Nanobody mutations at the interface with Rv2302

The site on Rv2302, an uncharacterized protein from Mycobacterium tuberculosis, poses a mixed chemical problem. Its strands and loops set exposed hydrophobic side chains among histidines, charged residues and backbone amides, so a binder has to cover the greasy patches while satisfying their polar neighbors. The binder here is a 122-residue nanobody. Nothing is measured: the structures are modelled, and each effect on binding is a computational judgment of the modelled interface.

Target sequence: MHAKVGDYLVVKGTTTERHDQHAEIIEVRSADGSPPYVVRWLVNGHETTVYPGSDAVVVTATEHAEAEKRAAARAGHAAT

Starting nanobody: EVQVVESGGGLVQPGGSLRLSCAASGFSFERVETVIGWYRQAPGNQHERVAIIYPLGNTIYPDSVKGRFTISRDNAKNTGYLQMNSLKSEDTAVYYCATIVLRSGYGPEFYWGQGTQVTVSS

Here is the predicted structure of the unmutated complex.
Amino acid sequence: MHAKVGDYLVVKGTTTERHDQHAEIIEVRSADGSPPYVVRWLVNGHETTVYPGSDAVVVTATEHAEAEKRAAARAGHAAT
Amino acid sequence: EVQVVESGGGLVQPGGSLRLSCAASGFSFERVETVIGWYRQAPGNQHERVAIIYPLGNTIYPDSVKGRFTISRDNAKNTGYLQMNSLKSEDTAVYYCATIVLRSGYGPEFYWGQGTQVTVSS
Repeated sequence: MHAKVGDYLVVKGTTTERHDQHAEIIEVRSADGSPPYVVRWLVNGHETTVYPGSDAVVVTATEHAEAEKRAAARAGHAAT
Repeated sequence: EVQVVESGGGLVQPGGSLRLSCAASGFSFERVETVIGWYRQAPGNQHERVAIIYPLGNTIYPDSVKGRFTISRDNAKNTGYLQMNSLKSEDTAVYYCATIVLRSGYGPEFYWGQGTQVTVSS
């Protein structure tokens, strides 16, 4: 598993009542992007260190950073 | 279709107040966990995050606005708010509402409004 600051961690829900949990990766100490990560949970803004297991996936900064930049550019100038 | 629409911008004197609204449609804050953020951009600058409110009510502000701006939400009305007090000329910018929708089975989904102009001038 490899991640960069600004990527998102999605931890799969375990039961019918537990939703997936989403976090922003705010710190990566390794040079190669391997765990652990310091994350900010998107449900409450709390920050924790996580060692992700097989129940977690990384959604890359490329997708979310580009979506955030496209939305900002769209809002500031049409399509840039 | 998901939409986010800002309102409440305008011209105000230094020291004045404005309240911005962020109305969302196409999903429900009551049914889907949603982070609400306010961002601003002045000409020639990058976007600055000025407030975030999480689904459970926690808030974050940068030092530039802390103590002057307050983010809030009314999930029943599907609306977020930014109360801006003690406005300064450097607060002049287009203000954008962003939502981060947290659906199970998906990564976070971002939706932005078109922005509302805030001008602080004597």

Numbering is sequential along each chain, without an antibody scheme. Initially, the nanobody's CDR1 and CDR2 lie against target residues Leu42 to Gly45, while CDR3 reaches target Tyr8, Asp20, His22, Leu42 and His64. Each mutant is made from, and compared with, the incumbent, meaning the best design so far.

1. Ser104Arg replaces a CDR3 serine that rests against target Asp20 and hydrogen-bonds to its backbone. Once the mutation is in the sequence, predicted affinity is lower, so the serine stays. The arginine bonds instead to the backbone of target Gly13, Thr15 and Arg18, the pose shifts, and binder Arg103 loses its backbone bond to target His22. The long side chain may draw the loop away from a better seating.

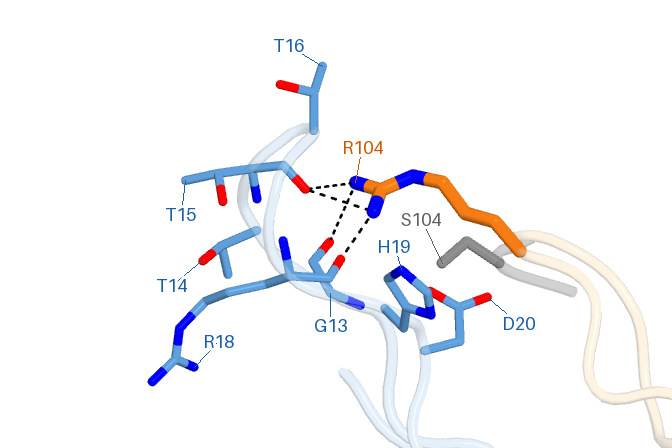
Ser104Arg near target Gly13 to Thr16 and Arg18 to Asp20, with the old binder laid onto the new pose, the old side chain gray, the new one orange and target residues blue. Dashes in these pictures mark polar contacts in a single prediction; the text follows the consensus of the predictions, so the two can differ.

2. Asn58Gly removes a CDR2 side chain that lies against target Asn44. Relative to the incumbent, it is predicted to be roughly neutral for binding and is not kept. Glycine only grazes Asn44, but binder Arg49 gains a salt bridge to target Glu24, and binder Ile60 meets target Arg40. Either these gains compensate or the original contact is worth little.

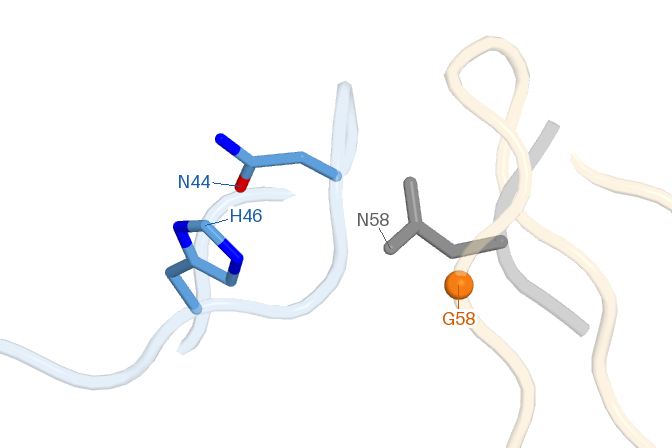
Asn58Gly beside target Asn44 and His46.

3. Val35Phe enlarges a CDR1 residue that contacts target Leu42. Swapped into the incumbent, it severely impairs predicted binding and is dropped. The modelled complex is too uncertain for contacts to be read. Plausibly, a space that suits valine cannot take a phenyl ring.

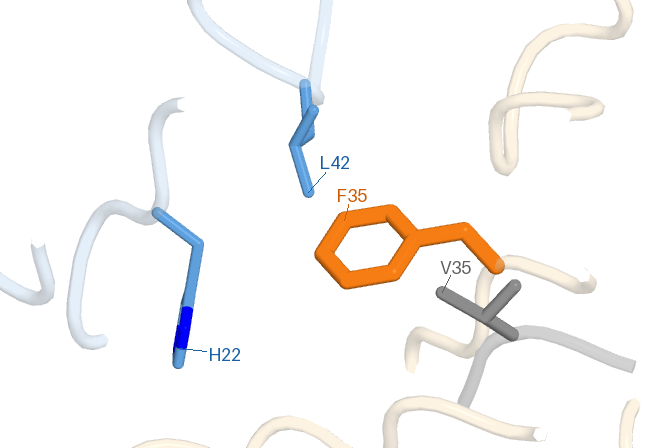
Val35Phe with target His22 and Leu42.

4. Tyr106Leu and Pro108Ser change CDR3 together. The tyrosine's backbone bonds to target His22, while the proline sits against target Tyr8 and His22 and bonds through its backbone to His64. With this pair, computed binding drops sharply, and neither is kept. No reliable pose emerges. Losing proline's rigidity and packing is a reasonable suspect, but the two effects cannot be separated.

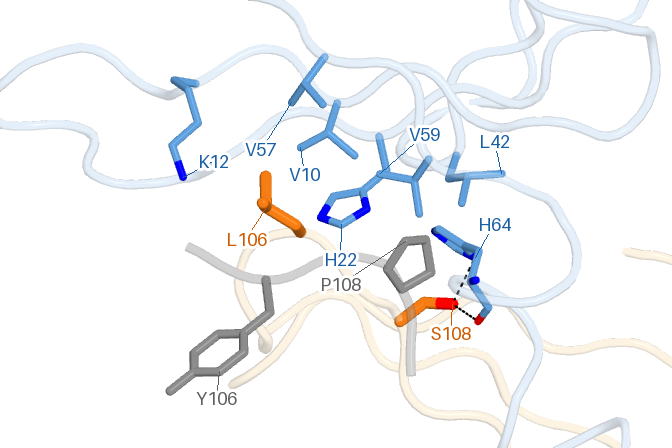
Tyr106Leu and Pro108Ser among target residues including Val10, His22, Leu42 and His64.

5. Ile36Val trims a CDR1 residue that has no consistent contact with the target. With it in place, affinity is expected to be essentially unchanged, and the starting design remains the incumbent. Valine makes no consistent contact either. Although some contacts change elsewhere, one carbon removed outside the interface probably matters little.

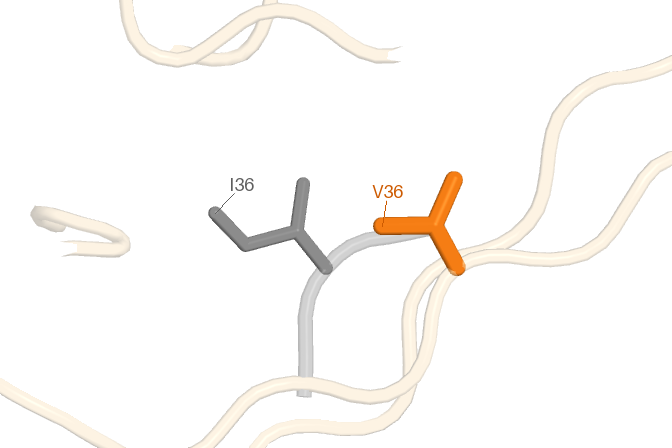
Ile36Val, with no target residue near enough to draw.

6. Ser104Asp puts a carboxylate in place of the serine that touches target Asp20. It is predicted to benefit binding, and this mutant becomes the incumbent. In a shifted pose, the aspartate keeps the bond to Asp20's backbone and adds a hydrogen bond and packing with target His19. That gain apparently outweighs the nearby negative charge of Asp20, and a short side chain can stay where arginine does not.

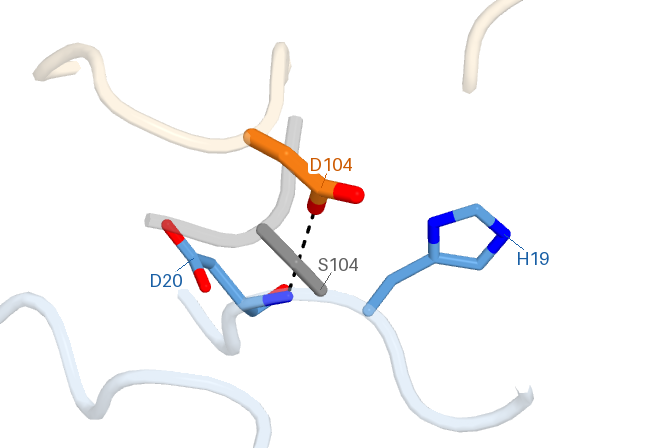
Ser104Asp beside target His19 and Asp20.

7. Asn58Ser shortens the CDR2 residue lying against target Asn44. Introduced into the incumbent, it makes no real difference to modelled binding and is left out. Serine bonds to the backbone of Asn44, and the contacts with target Glu24 and Arg40 seen with glycine appear again. With three residues faring alike, position 58 looks permissive.

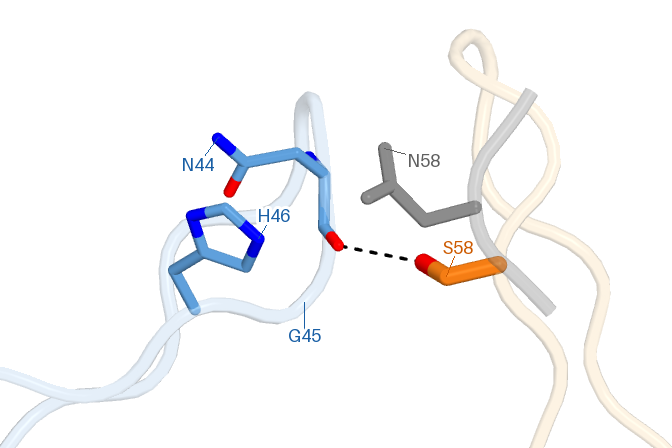
Asn58Ser with target Asn44, Gly45 and His46.

8. Phe110Gln replaces a CDR3 ring that contacts target Tyr8, His64 and Glu68. On testing in the model, binding falls, so phenylalanine is retained. Glutamine merely brushes Tyr8 and Glu68. A flexible polar amide presumably cannot supply the nonpolar surface this patch favors.

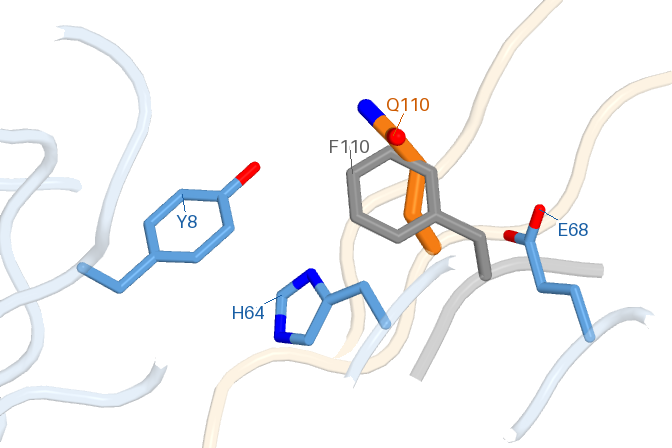
Phe110Gln with target Tyr8, His64 and Glu68.

9. Gly105Thr adds a branched side chain to a CDR3 residue whose backbone bonds to target Asp20. Once it is present, predicted affinity is far lower, and glycine stays. Threonine makes only glancing contact with target Val10, Asp20 and His22. Both binder neighbors also lose hydrogen bonds, Asp104 to target His19 and Tyr106 to target His22. The loop probably needs a conformation or a close approach that glycine allows.

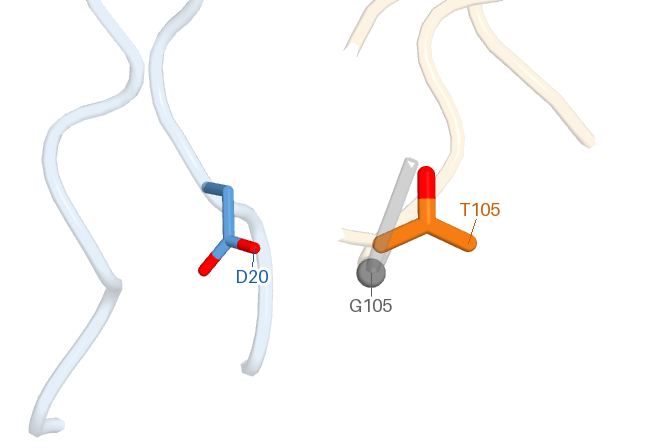
Gly105Thr beside target Asp20.

10. Leu56Tyr alters a CDR2 residue that touches target Val43 and Asn44 and shares a backbone hydrogen bond with Val43. The prediction is that it is about neutral for binding, and it is not adopted. Tyrosine reproduces all these contacts, suggesting that backbone placement matters more here than the choice between two large side chains.

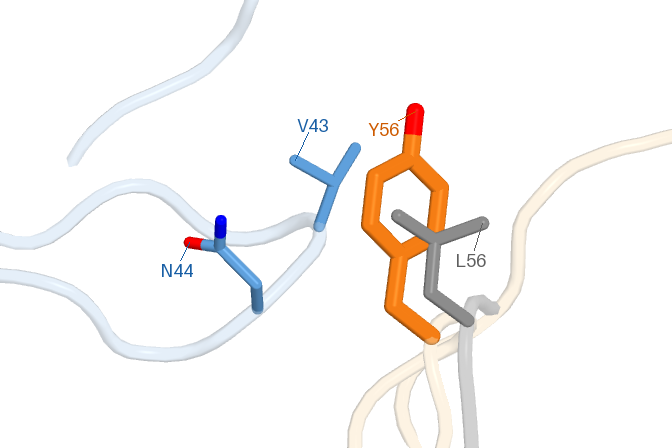
Leu56Tyr with target Val43 and Asn44.

11. Tyr54Trp and Gly107Leu add bulk to two loops. The CDR2 tyrosine covers target Leu42 to Gly45, while the CDR3 glycine scarcely reaches target Val10, His22 and Val59. Swapped into the incumbent, the pair impairs predicted binding and is discarded. Tryptophan covers the same stretch and leucine meets target Val59 and His64, but binder Leu56 loses its backbone bond and packing with target Val43. That loss may explain the result, though neither mutation can be singled out.

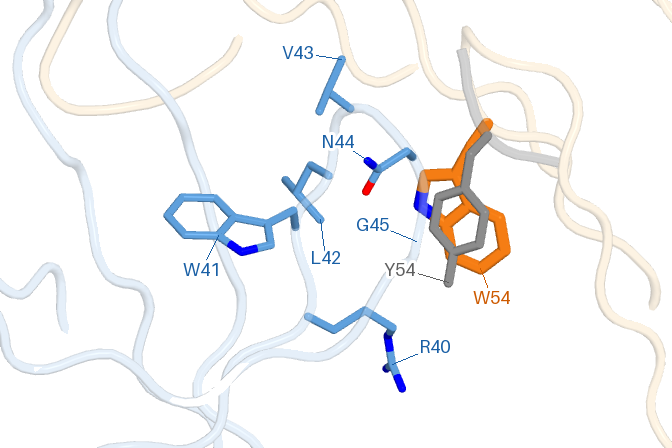
Tyr54Trp along target Arg40 to Gly45.

12. Arg103Tyr changes a CDR3 residue that bonds to target His22 through its backbone. With tyrosine there, computed binding drops, and the incumbent stands. The backbone bond survives, so the local contact does not explain the result. The effect may be indirect, since binder Pro108 loses contact with target Leu42, and binder Phe110 with target Glu68.

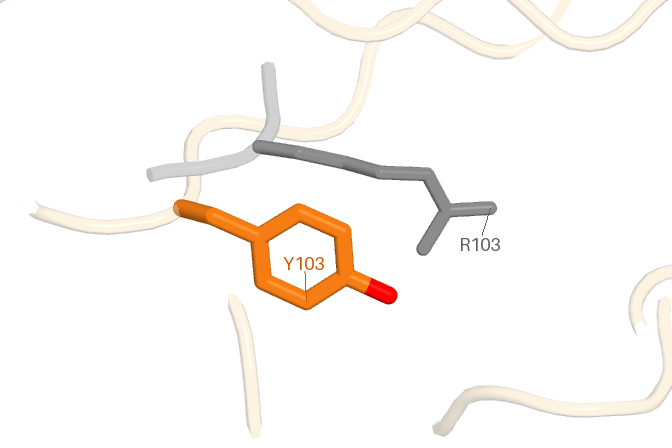
Arg103Tyr, with no target residue close enough to show.

13. Arg103Leu and Tyr106His change two CDR3 residues whose backbones bond to target His22. Once both are in the sequence, expected affinity is higher, and the double mutant becomes the incumbent. Both bonds persist while the pose shifts. Binder Pro108 and Phe110 gain backbone-to-backbone bonds with target Thr62, and Phe110 trades packing against target His64 and Glu68 for Ala61. The benefit may come from this reseating of the loop, but cannot be assigned to either mutation alone.

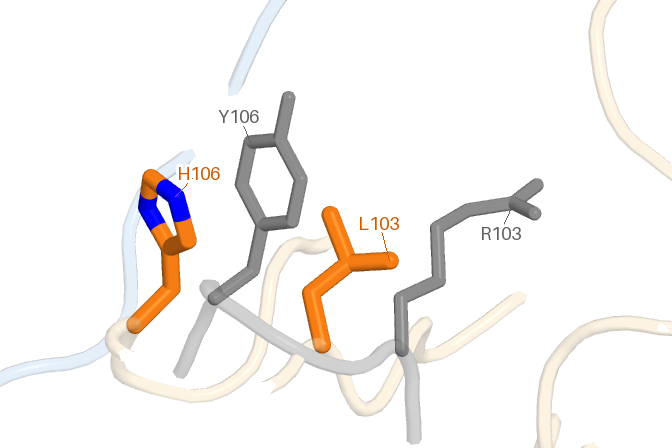
Arg103Leu and Tyr106His, with no target residue within drawing distance.

14. Phe110Leu replaces a ring that now contacts target Tyr8, Ala61 and Glu63, at a residue whose backbone pairs with target Thr62 and His64. Relative to the incumbent, it is predicted to be about neutral, so phenylalanine remains. Leucine keeps both backbone bonds and the Glu63 contact but gives up Tyr8 and Ala61. Hydrophobic character may suffice here, although glutamine's result comes from the earlier pose and is not directly comparable.

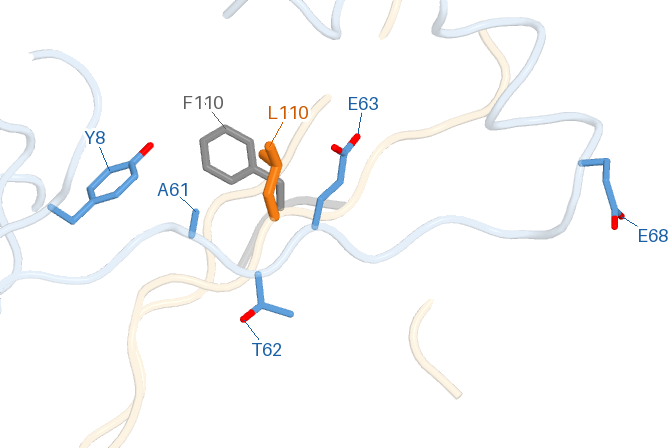
Phe110Leu with target Tyr8, Ala61, Thr62, Glu63 and Glu68.

15. Pro55Val replaces a CDR2 proline that rests on target Val43. Swapped into the incumbent, it boosts predicted binding and is kept. Valine preserves that packing and adds backbone-to-backbone bonds with target Leu42 and Val43, although binder Leu56 loses contact with target Asn44. Proline has no amide hydrogen, so restoring that donor and releasing the ring's constraint probably lets the two backbones pair more fully.

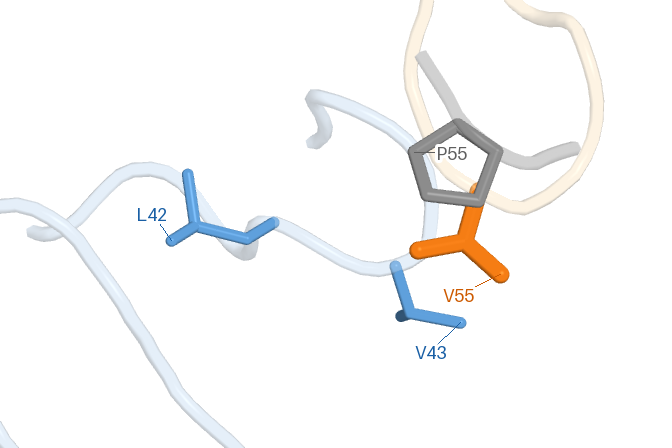
Pro55Val beside target Leu42 and Val43.

The best design of the series carries Pro55Val, Arg103Leu, Ser104Asp and Tyr106His. It is predicted to bind far better than the start, and its interface is modelled with confidence.

Final nanobody: EVQVVESGGGLVQPGGSLRLSCAASGFSFERVETVIGWYRQAPGNQHERVAIIYVLGNTIYPDSVKGRFTISRDNAKNTGYLQMNSLKSEDTAVYYCATIVLLDGHGPEFYWGQGTQVTVSS

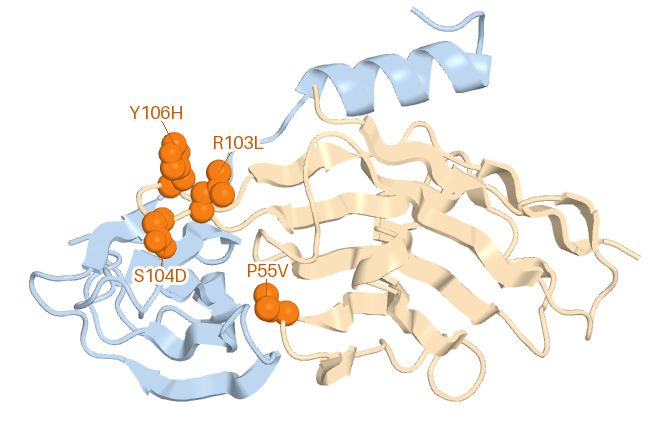
The whole final complex, with the target pale blue, the binder pale orange and side chains that differ from the start as orange spheres.

The predictions favor a binder that hydrogen-bonds through its backbone to three parts of this target. At target Leu42 and Val43, they favor backbone pairing by binder positions 55 and 56, with valine preferred to proline at 55, supported by a compact Val35 and the ring of Tyr54. At target His19, Asp20 and His22, they favor backbone bonds from binder positions 103, 105 and 106, with a short hydrogen-bond acceptor at 104 and glycine at 105. Leu103 and His106 are supported only as a pair. At target Tyr8 and Ala61 to His64, they favor binder Pro108 and a hydrophobic residue at 110, both paired with the target's backbone.

Binder positions 36, 56 and 58 tolerate the alternatives tried. The changes to avoid are an aromatic ring at 35, tyrosine at 103, arginine at 104, a branched side chain at 105 and a polar amide at 110, along with the pairs Tyr106Leu with Pro108Ser and Tyr54Trp with Gly107Leu.